# Reading a nanobody's interface with a bacterial prolyl isomerase

Our target was a bacterial peptidyl-prolyl cis-trans isomerase: MPSDKNRIYLLGLAILVGAATLYFNSKKGADFPAPSTSNQEIIVTNSASADTITTASGLQYRVLTEGSGTESPGPTNVVTVHYSGKLTNGVEFDSSYQRNQPASFPVNGVIRGWTEALQLMHVGDKWELTIPPDLGYGSRGAGNAIPPDATLIFEVELLEIK

Our starting binder was a nanobody of 126 residues: QVQLVESGGGLVQAGGSLRLSCAASHLTLSNYAMAWFRRAPGKEREFVAAIGRYRGSTYYADSVKGRFTISRDHAKNTVSLQMNSLRPEDTAVYYCAASSYFFLAWSPSTSVYDYWGQGTRVTVSA

Modelled complex:
């Protein structure tokens, strides 16, 4: 298979890329309103997962950009990243791009899903992370921005290991 | 508008204890990763202790582990630093800080903390 582009093409996108009807979905909290609605057929496949890697902890990731670096940070290294974060309904709750400022922190100073992912990444990588609640904020969530049992979606770009 | 206010600083003899408190207006501190930093004269701010948002794992600089305890009180909307077995080297202005980065629990970098108090002075005499 040359790429996952054939799969996207075959999905016959409801909104020209992946939007769901009101029926995917019986899963509360994981599904938000169908994007495009009229006149489109929704084909449920698991082709989105074909490029997604799931680790033993349940962390999922997809490589968006492969960097040229060969080193991964250890848990006590300080890294600098750009990132954005959203809920499964598409609501963005944070972004370093919107702040126009990268963030620096120890790899072990973040939520568990990030700690695992960063140790697998190399400088220059940009990954999409899908973080189940157990690796994020669990059943309590985080204030009014992250509800209980939320799955978090991040794009993380690893810029530097200090 | 948003204001973090530290209290509880003062003069104390070596071996003594102090409890610092950080209170906020217009922020619910449970929603933020909170930290204490300190600055000795002529030095940069350095990380002391942090507590993660809401369910709060705690983190400490090596120089204060076992002597300092960070905690939060959700009902009072405060974060506290209990400082025991104080040493002259602990003399500094102590700052409370809050980070709005949702993934963050702690960082030694001041740049990830969006809100800062004015500081409270702690002096530990020999």
């Amino acid at each position: 298979m040359p790429s996952d582009k054939n799969r996207i093409y075959l999905l016959g996108l409801a909104i020209l890329v992946g939007a769901a009807t009101l029926y995917f979905n019986s899963k509360k909290g994981a599904d938000f309103p169908a994007p495009s609605t009229s006149n489109q057929e929704i084909i449920v496949t698991n082709s989105a997962s074909a490029d997604t890697i799931t680790t033993a902890s349940g962390l999922q990731y997809r490589v968006l950009t492969e960097g040229s670096g060969t080193e991964s940070p250890g848990p006590t290294n300080v890294v600098t990243v750009h990132y954005s974060g959203k809920l499964t309904n598409g609501v963005e709750f944070d972004s370093s791009y919107q702040r126009n400022q990268p963030a620096s922190f120890p790899v072990n100073g973040v939520i568990r899903g990030w700690t695992e992912a960063l140790q697998l990444m190399h400088v220059g990588d940009k990954w999409e992370l899908t973080i189940p609640p157990d690796l994020g904020y669990g059943s309590r969530g985080a204030g009014n921005a992250i509800p209980p049992d939320a799955t978090l979606i991040f794009e993380v770009e690893l810029l530097e290991i200090k | 508008q948003v204001q973090l206010v530290e209290s509880g600083g003062g003069l104390v003899q070596a071996g003594g204890s102090l409890r610092l408190s950080c209170a906020a207006s217009h922020l619910t501190l449970s929603n933020y990763a909170m930290a204490w930093f300190r600055r000795a004269p002529g030095k940069e701010r350095e990380f002391v202790a942090a507590i993660g948002r809401y369910r709060g794992s705690t983190y400490y600089a090596d120089s204060v582990k076992g002597r300092f305890t960070i905690s939060r009180d959700h009902a009072k909307n405060t974060v506290s630093l209990q400082m025991n077995s104080l040493r002259p080297e602990d003399t500094a202005v102590y700052y409370c800080a809050a980070s709005s980065y949702f993934f963050l629990a702690w960082s030694p970098s001041t740049s990830v903390y969006d809100y800062w108090g004015q500081g409270t002075r702690v002096t530990v005499s020999a």

Let's begin with the site. The target offered a hydrophobic patch including Y83, F93, F105, V110, W114 and Y137, bordered by loops around G109 and G143. The nanobody met it mainly through CDR3. Numbering ran sequentially along each chain, without an antibody scheme. Every structure and outcome here came from computation, and none from experiment.

## 1. S100->G

In the binder's CDR3, S100 hydrogen-bonded to target R99. The predicted verdict on S100->G was neutral for binding, so the starting design remained the running best. Glycine only grazed target D94 and R99, and the pose shifted. That hydrogen bond was apparently dispensable.

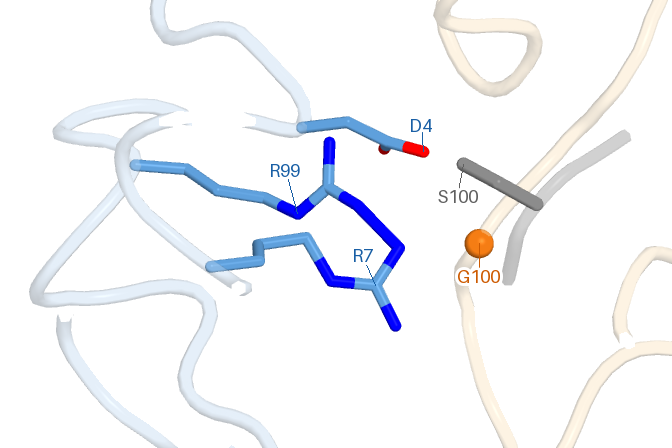
S100->G near target D4, R7 and R99, with the old side chain gray, the new one orange and target residues blue. In every panel, a dashed line is a polar contact in that particular model; the discussion ignores those that don't recur across predictions.

## 2. A105->P

Further along CDR3, A105 lay against target G109, and their backbones shared a hydrogen bond. In the prediction, A105->P looked like a far worse binder than the running best. No reliable pose emerged. Proline restricts the backbone and lacks an amide hydrogen, so it probably disrupted that pairing.

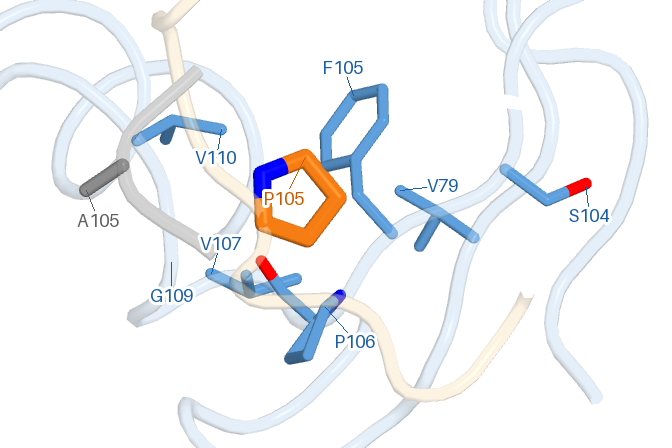
A105->P laid onto the earlier pose, near target F105, P106, G109 and V110.

## 3. F102->P + F103->P

Binder F102 contacted target F93, D94, A145 and I146, and its backbone hydrogen-bonded to Y137. Binder F103 nestled among target Y83, F105, V110 and W114, pairing backbones with I111. With both changed to proline, the modelled interaction was greatly weakened. Neither proline could be placed with confidence. Lost aromatic packing and a distorted backbone were both plausible causes, and we could not apportion the damage between the substitutions.

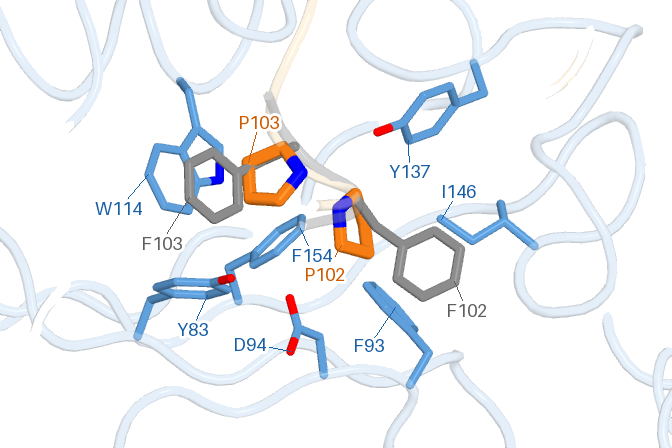
F102->P + F103->P among target Y83, F93, W114, Y137 and I146.

## 4. S107->W

The small S107 of CDR3 rested on target F105 and hydrogen-bonded to the backbone of target S104. By the model's reckoning, S107->W was a much weaker binder than the running best. Its position on the target was uncertain. Tryptophan removed the hydroxyl and probably demanded more room than this strand allowed.

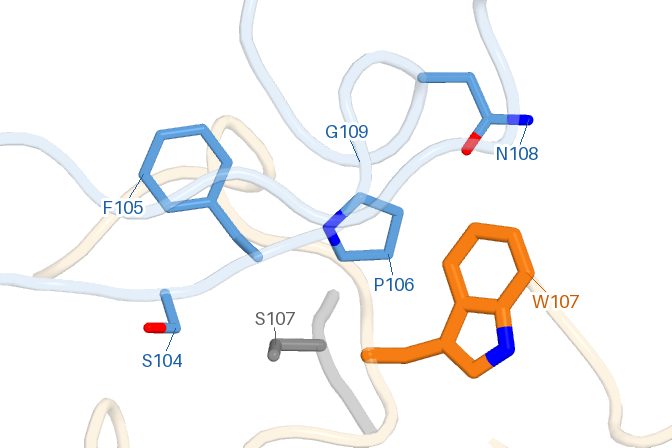
S107->W superimposed on the earlier pose, beside target S104, F105 and P106.

## 5. S111->T + V112->L

Late in CDR3, S111 just brushed target Q101, while binder V112 leaned on target A103. With S111->T + V112->L, predicted affinity diminished versus the running best. There was no trustworthy pose to inspect. Both side chains grew, so crowding was possible, but neither substitution could be singled out.

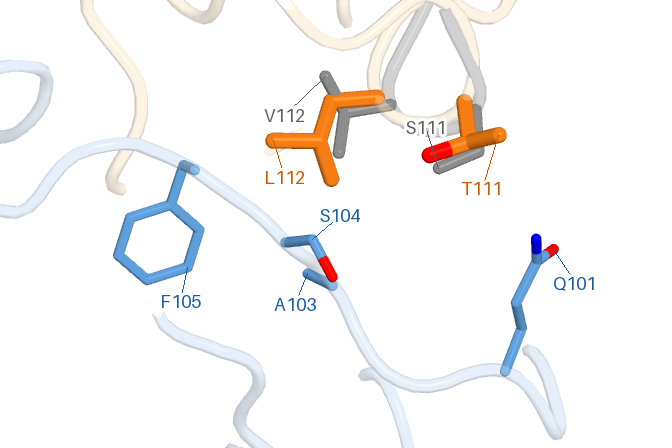
S111->T + V112->L laid onto the earlier pose, near target Q101, A103, S104 and F105.

## 6. Y101->D

The binder's Y101, in CDR3, lay against target Y83, R99 and A103. The computed verdict on Y101->D was strongly destabilizing for binding. The model found no convincing arrangement. A short, charged aspartate probably could not replace the ring's broad contact, and would be costly to bury even with target R99 nearby.

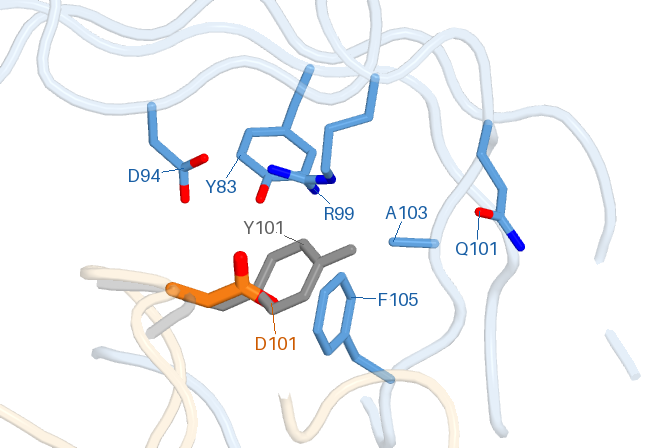
Y101->D with target Y83, D94, R99, A103 and F105.

## 7. S107->I

Here isoleucine replaced binder S107, the serine touching target F105 and bonded to the S104 backbone. The variant looked, computationally, like a far worse binder than the running best. Its contacts could not be resolved. Together with tryptophan, this suggested that hydrophobic bulk was a poor substitute for a small polar residue here.

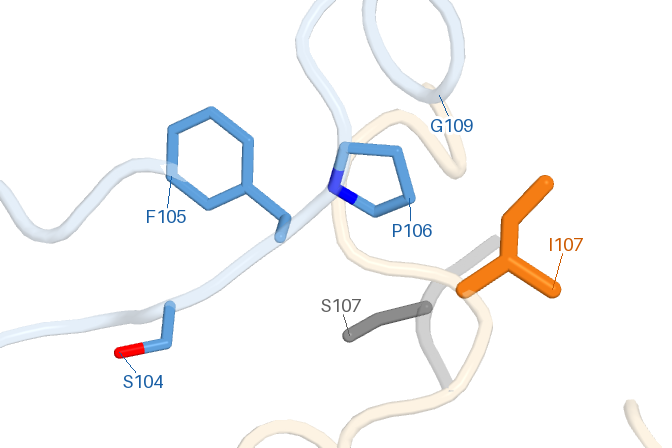
S107->I superimposed on the earlier pose, beside target S104, F105, P106 and G109.

## 8. F102->V

Recall that binder F102 touched target F93, D94, A145 and I146, with its backbone bonded to Y137. In the F102->V variant, the predicted interaction was strengthened, and this became the running best. Valine kept the hydrogen bond and the packing against target F93 and I146, while giving up D94 and A145. A compact, branched side chain may have fitted more comfortably, or helped hold the backbone extended.

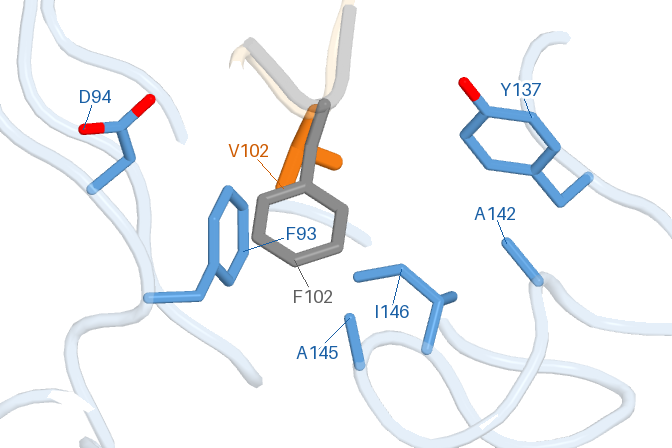
F102->V among target F93, D94, Y137, A145 and I146.

## 9. Y54->S + A105->L

In the running best, Y54 of CDR2 only skimmed the target loop from R140 to G143, and binder A105 paired with target G109. By the model's reckoning, Y54->S + A105->L was a stronger binder, and both substitutions were carried forward. Serine scarcely reached target G141. Leucine preserved the G109 contact and backbone bond, and extended to target V110 and I111. That added hydrophobic contact was a plausible explanation, although neither substitution was tried alone.

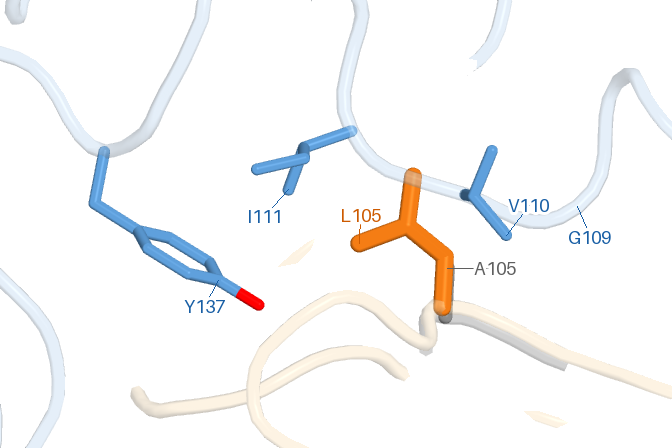
A105->L with target G109, V110, I111 and Y137.

## 10. V112->N

Binder V112 now sat against target A103 and S104. With V112->N, predicted affinity improved, giving a new running best. Asparagine hydrogen-bonded to the target's S104 backbone and lay against F105, so its amide probably suited the polar edge of this strand.

Notice that the surroundings adjusted too. Binder Y101, F103 and L105 gained packing against target F105, I111 and Y137, respectively. Meanwhile, binder S100 and Y101 let go of target R99, and binder W106 left target P106.

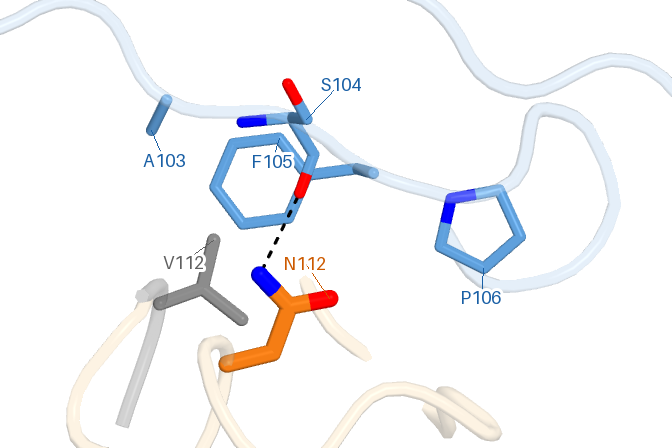
V112->N along target A103, S104, F105 and P106.

## 11. S30->Y

Over in CDR1, S30 made only glancing contact with target G143. The modelled verdict on S30->Y was neutral for binding, and it was not kept. Tyrosine settled against G143, the pose moved, and binder S54 reached target A142. Extra contact along this loop seemed to be worth little.

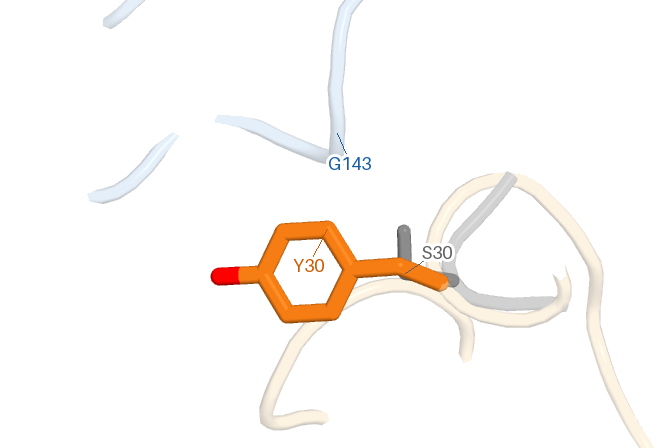
S30->Y beside target G143.

## 12. N31->E + S107->F

N31 of CDR1 touched target G143 and hydrogen-bonded to the N144 backbone, while binder S107 now rested on target P106. In the prediction, N31->E + S107->F looked like a far worse binder than the running best.

Locally, both gained contacts: glutamate added packing and hydrogen bonding with target N144, and phenylalanine added target F105. But the pose shifted, binder L105 lost target Y137, and binder W106 lost its packing and hydrogen bond with target N108. The earlier substitutions at binder position 107 made bulk there the likelier cause, without excluding a cost from glutamate.

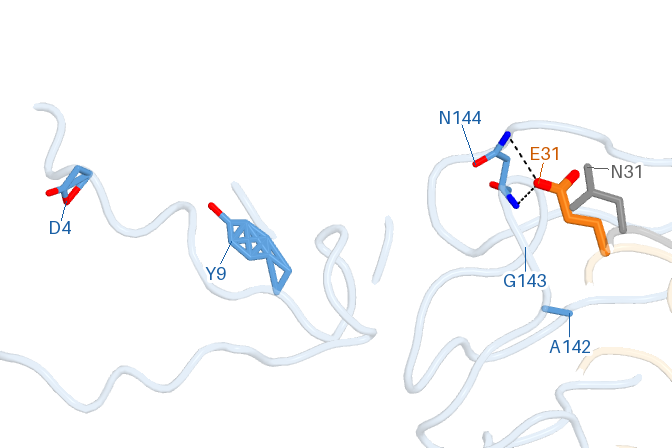
N31->E near target A142, G143 and N144.

## 13. R53->K

R53 of CDR2 lay across target Y137 and A142. In the R53->K variant, the computed interaction was preserved, and the running best kept its arginine. Lysine touched the same residues, suggesting that the long side chain common to both was enough for this contact.

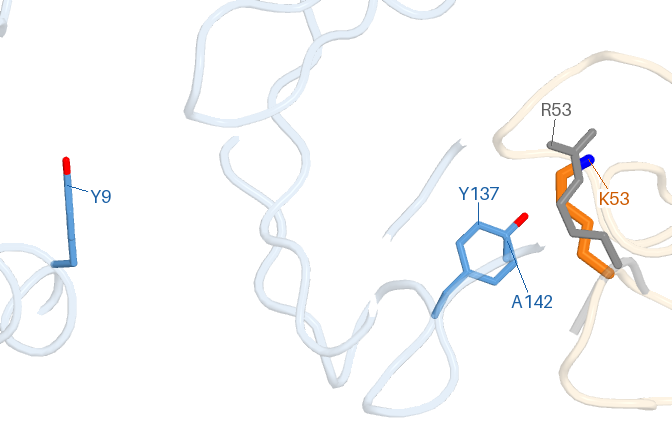
R53->K with target Y9, Y137 and A142.

## 14. T28->S

T28 of CDR1 had no consistent contact with the target. By the model's reckoning, T28->S was about as good a binder as the running best, which stayed unchanged. Serine found no regular partner either. The pose shifted, with binder S54 hydrogen-bonding to the target's G141 backbone and binder Y101 gaining packing and a hydrogen bond at target R7, apparently without net benefit.

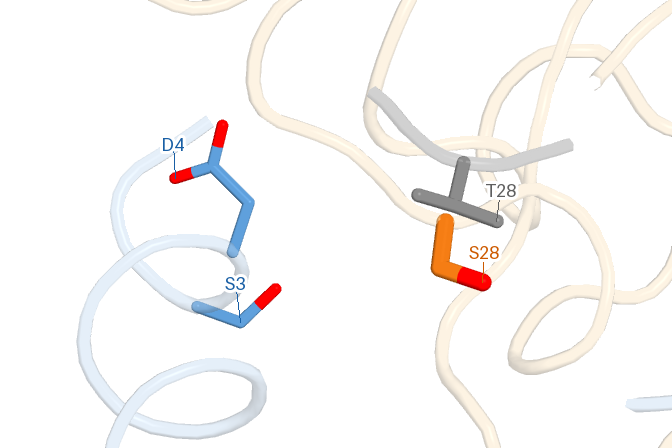
T28->S with target S3 and D4.

## 15. L105->P

Binder L105 paired backbones with target G109 and contacted G109, V110, I111 and Y137. With L105->P, predicted affinity diminished sharply versus the running best. No dependable pose was obtained. Proline had fared similarly in place of alanine, which pointed to a disrupted backbone, beyond any loss of leucine's packing.

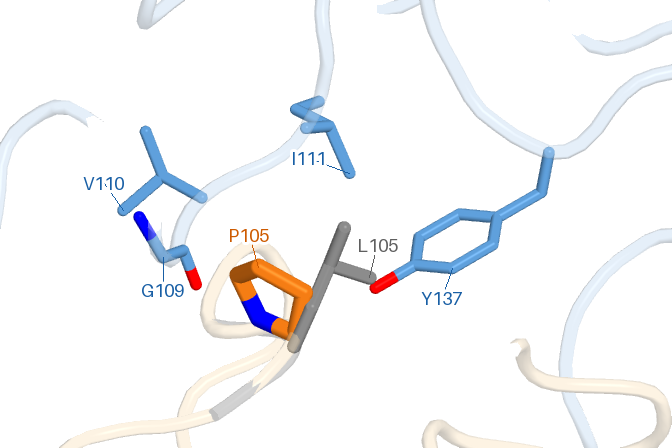
L105->P laid onto the earlier pose, near target G109, V110, I111 and Y137.

## 16. N112->L

Binder N112 hydrogen-bonded to the target's S104 backbone and touched F105. The predicted verdict on N112->L was destabilizing for binding. Leucine kept the packing but lost the bond, and in the shifted pose binder Y101 came away from target Y83, A103 and F105. Asparagine had now outranked both valine and leucine, perhaps because its hydrogen bond helped seat CDR3.

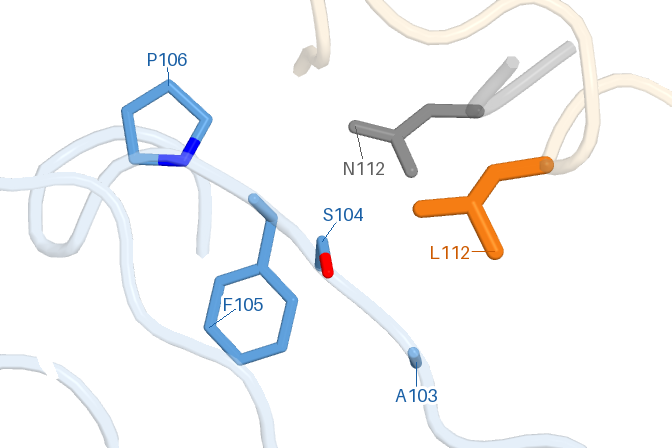
N112->L along target A103, S104, F105 and P106.

## 17. Y32->R

Y32 of CDR1 made no persistent contact with the target. The modelled Y32->R variant looked like a far worse binder than the running best. Arginine made none either, yet binder N31 lost its bond to the target's N144 backbone, and binder R53 and L105 lost target A142 and Y137, respectively. Direct contacts at position 32 did not explain this; the tyrosine may have supported the binder's own loops.

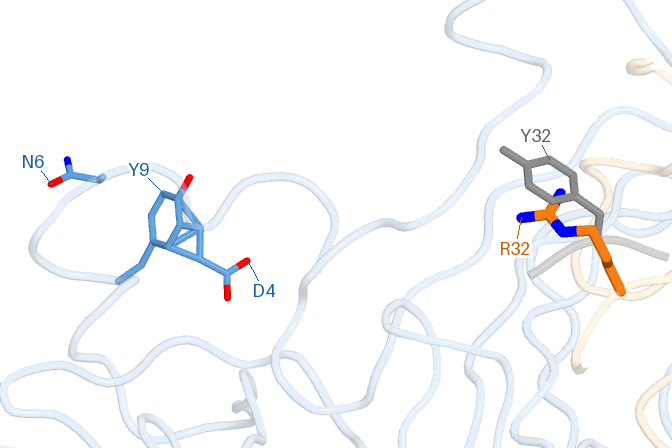
Y32->R with target D4, N6 and Y9.

## What this target wanted from a binder

The overall best was variant 10, carrying Y54->S + F102->V + A105->L + V112->N. It was predicted to bind far better than the start, with a confidently modelled interface.

Its sequence was: QVQLVESGGGLVQAGGSLRLSCAASHLTLSNYAMAWFRRAPGKEREFVAAIGRSRGSTYYADSVKGRFTISRDHAKNTVSLQMNSLRPEDTAVYYCAASSYVFLLWSPSTSNYDYWGQGTRVTVSA

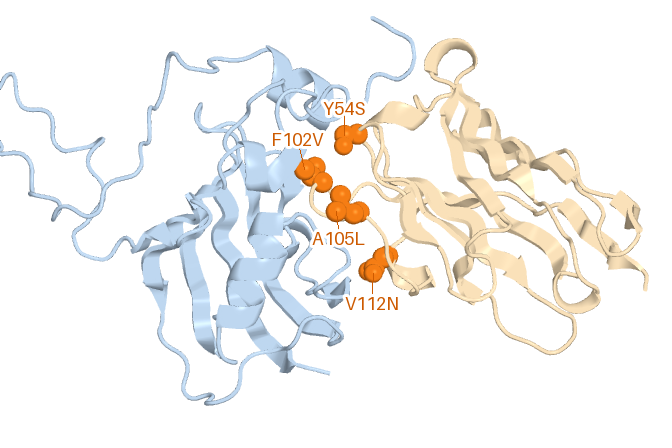
The whole final complex, with the target pale blue, the binder pale orange and side chains differing from the start as orange spheres.

So what should we take away? The predictions favored a hydrophobic CDR3 secured by backbone hydrogen bonds to target G109, I111 and Y137. On the binder, that meant an aromatic Y101, a compact V102, F103 among the target's aromatic rings, and W106 along the target's N108 and G109. Binder L105 added hydrophobic reach, though its gain came jointly with S54. Beside the target strand, the predictions preferred a small serine at binder position 107 and a hydrogen-bonding asparagine at 112.

They tolerated the substitutions tried at binder positions 28, 30, 53 and 100. They disfavored proline at 105 or at 102 and 103 together, aspartate at 101, hydrophobic bulk at 107, leucine at 112, and arginine in place of Y32, even though that tyrosine had no steady hold on the target.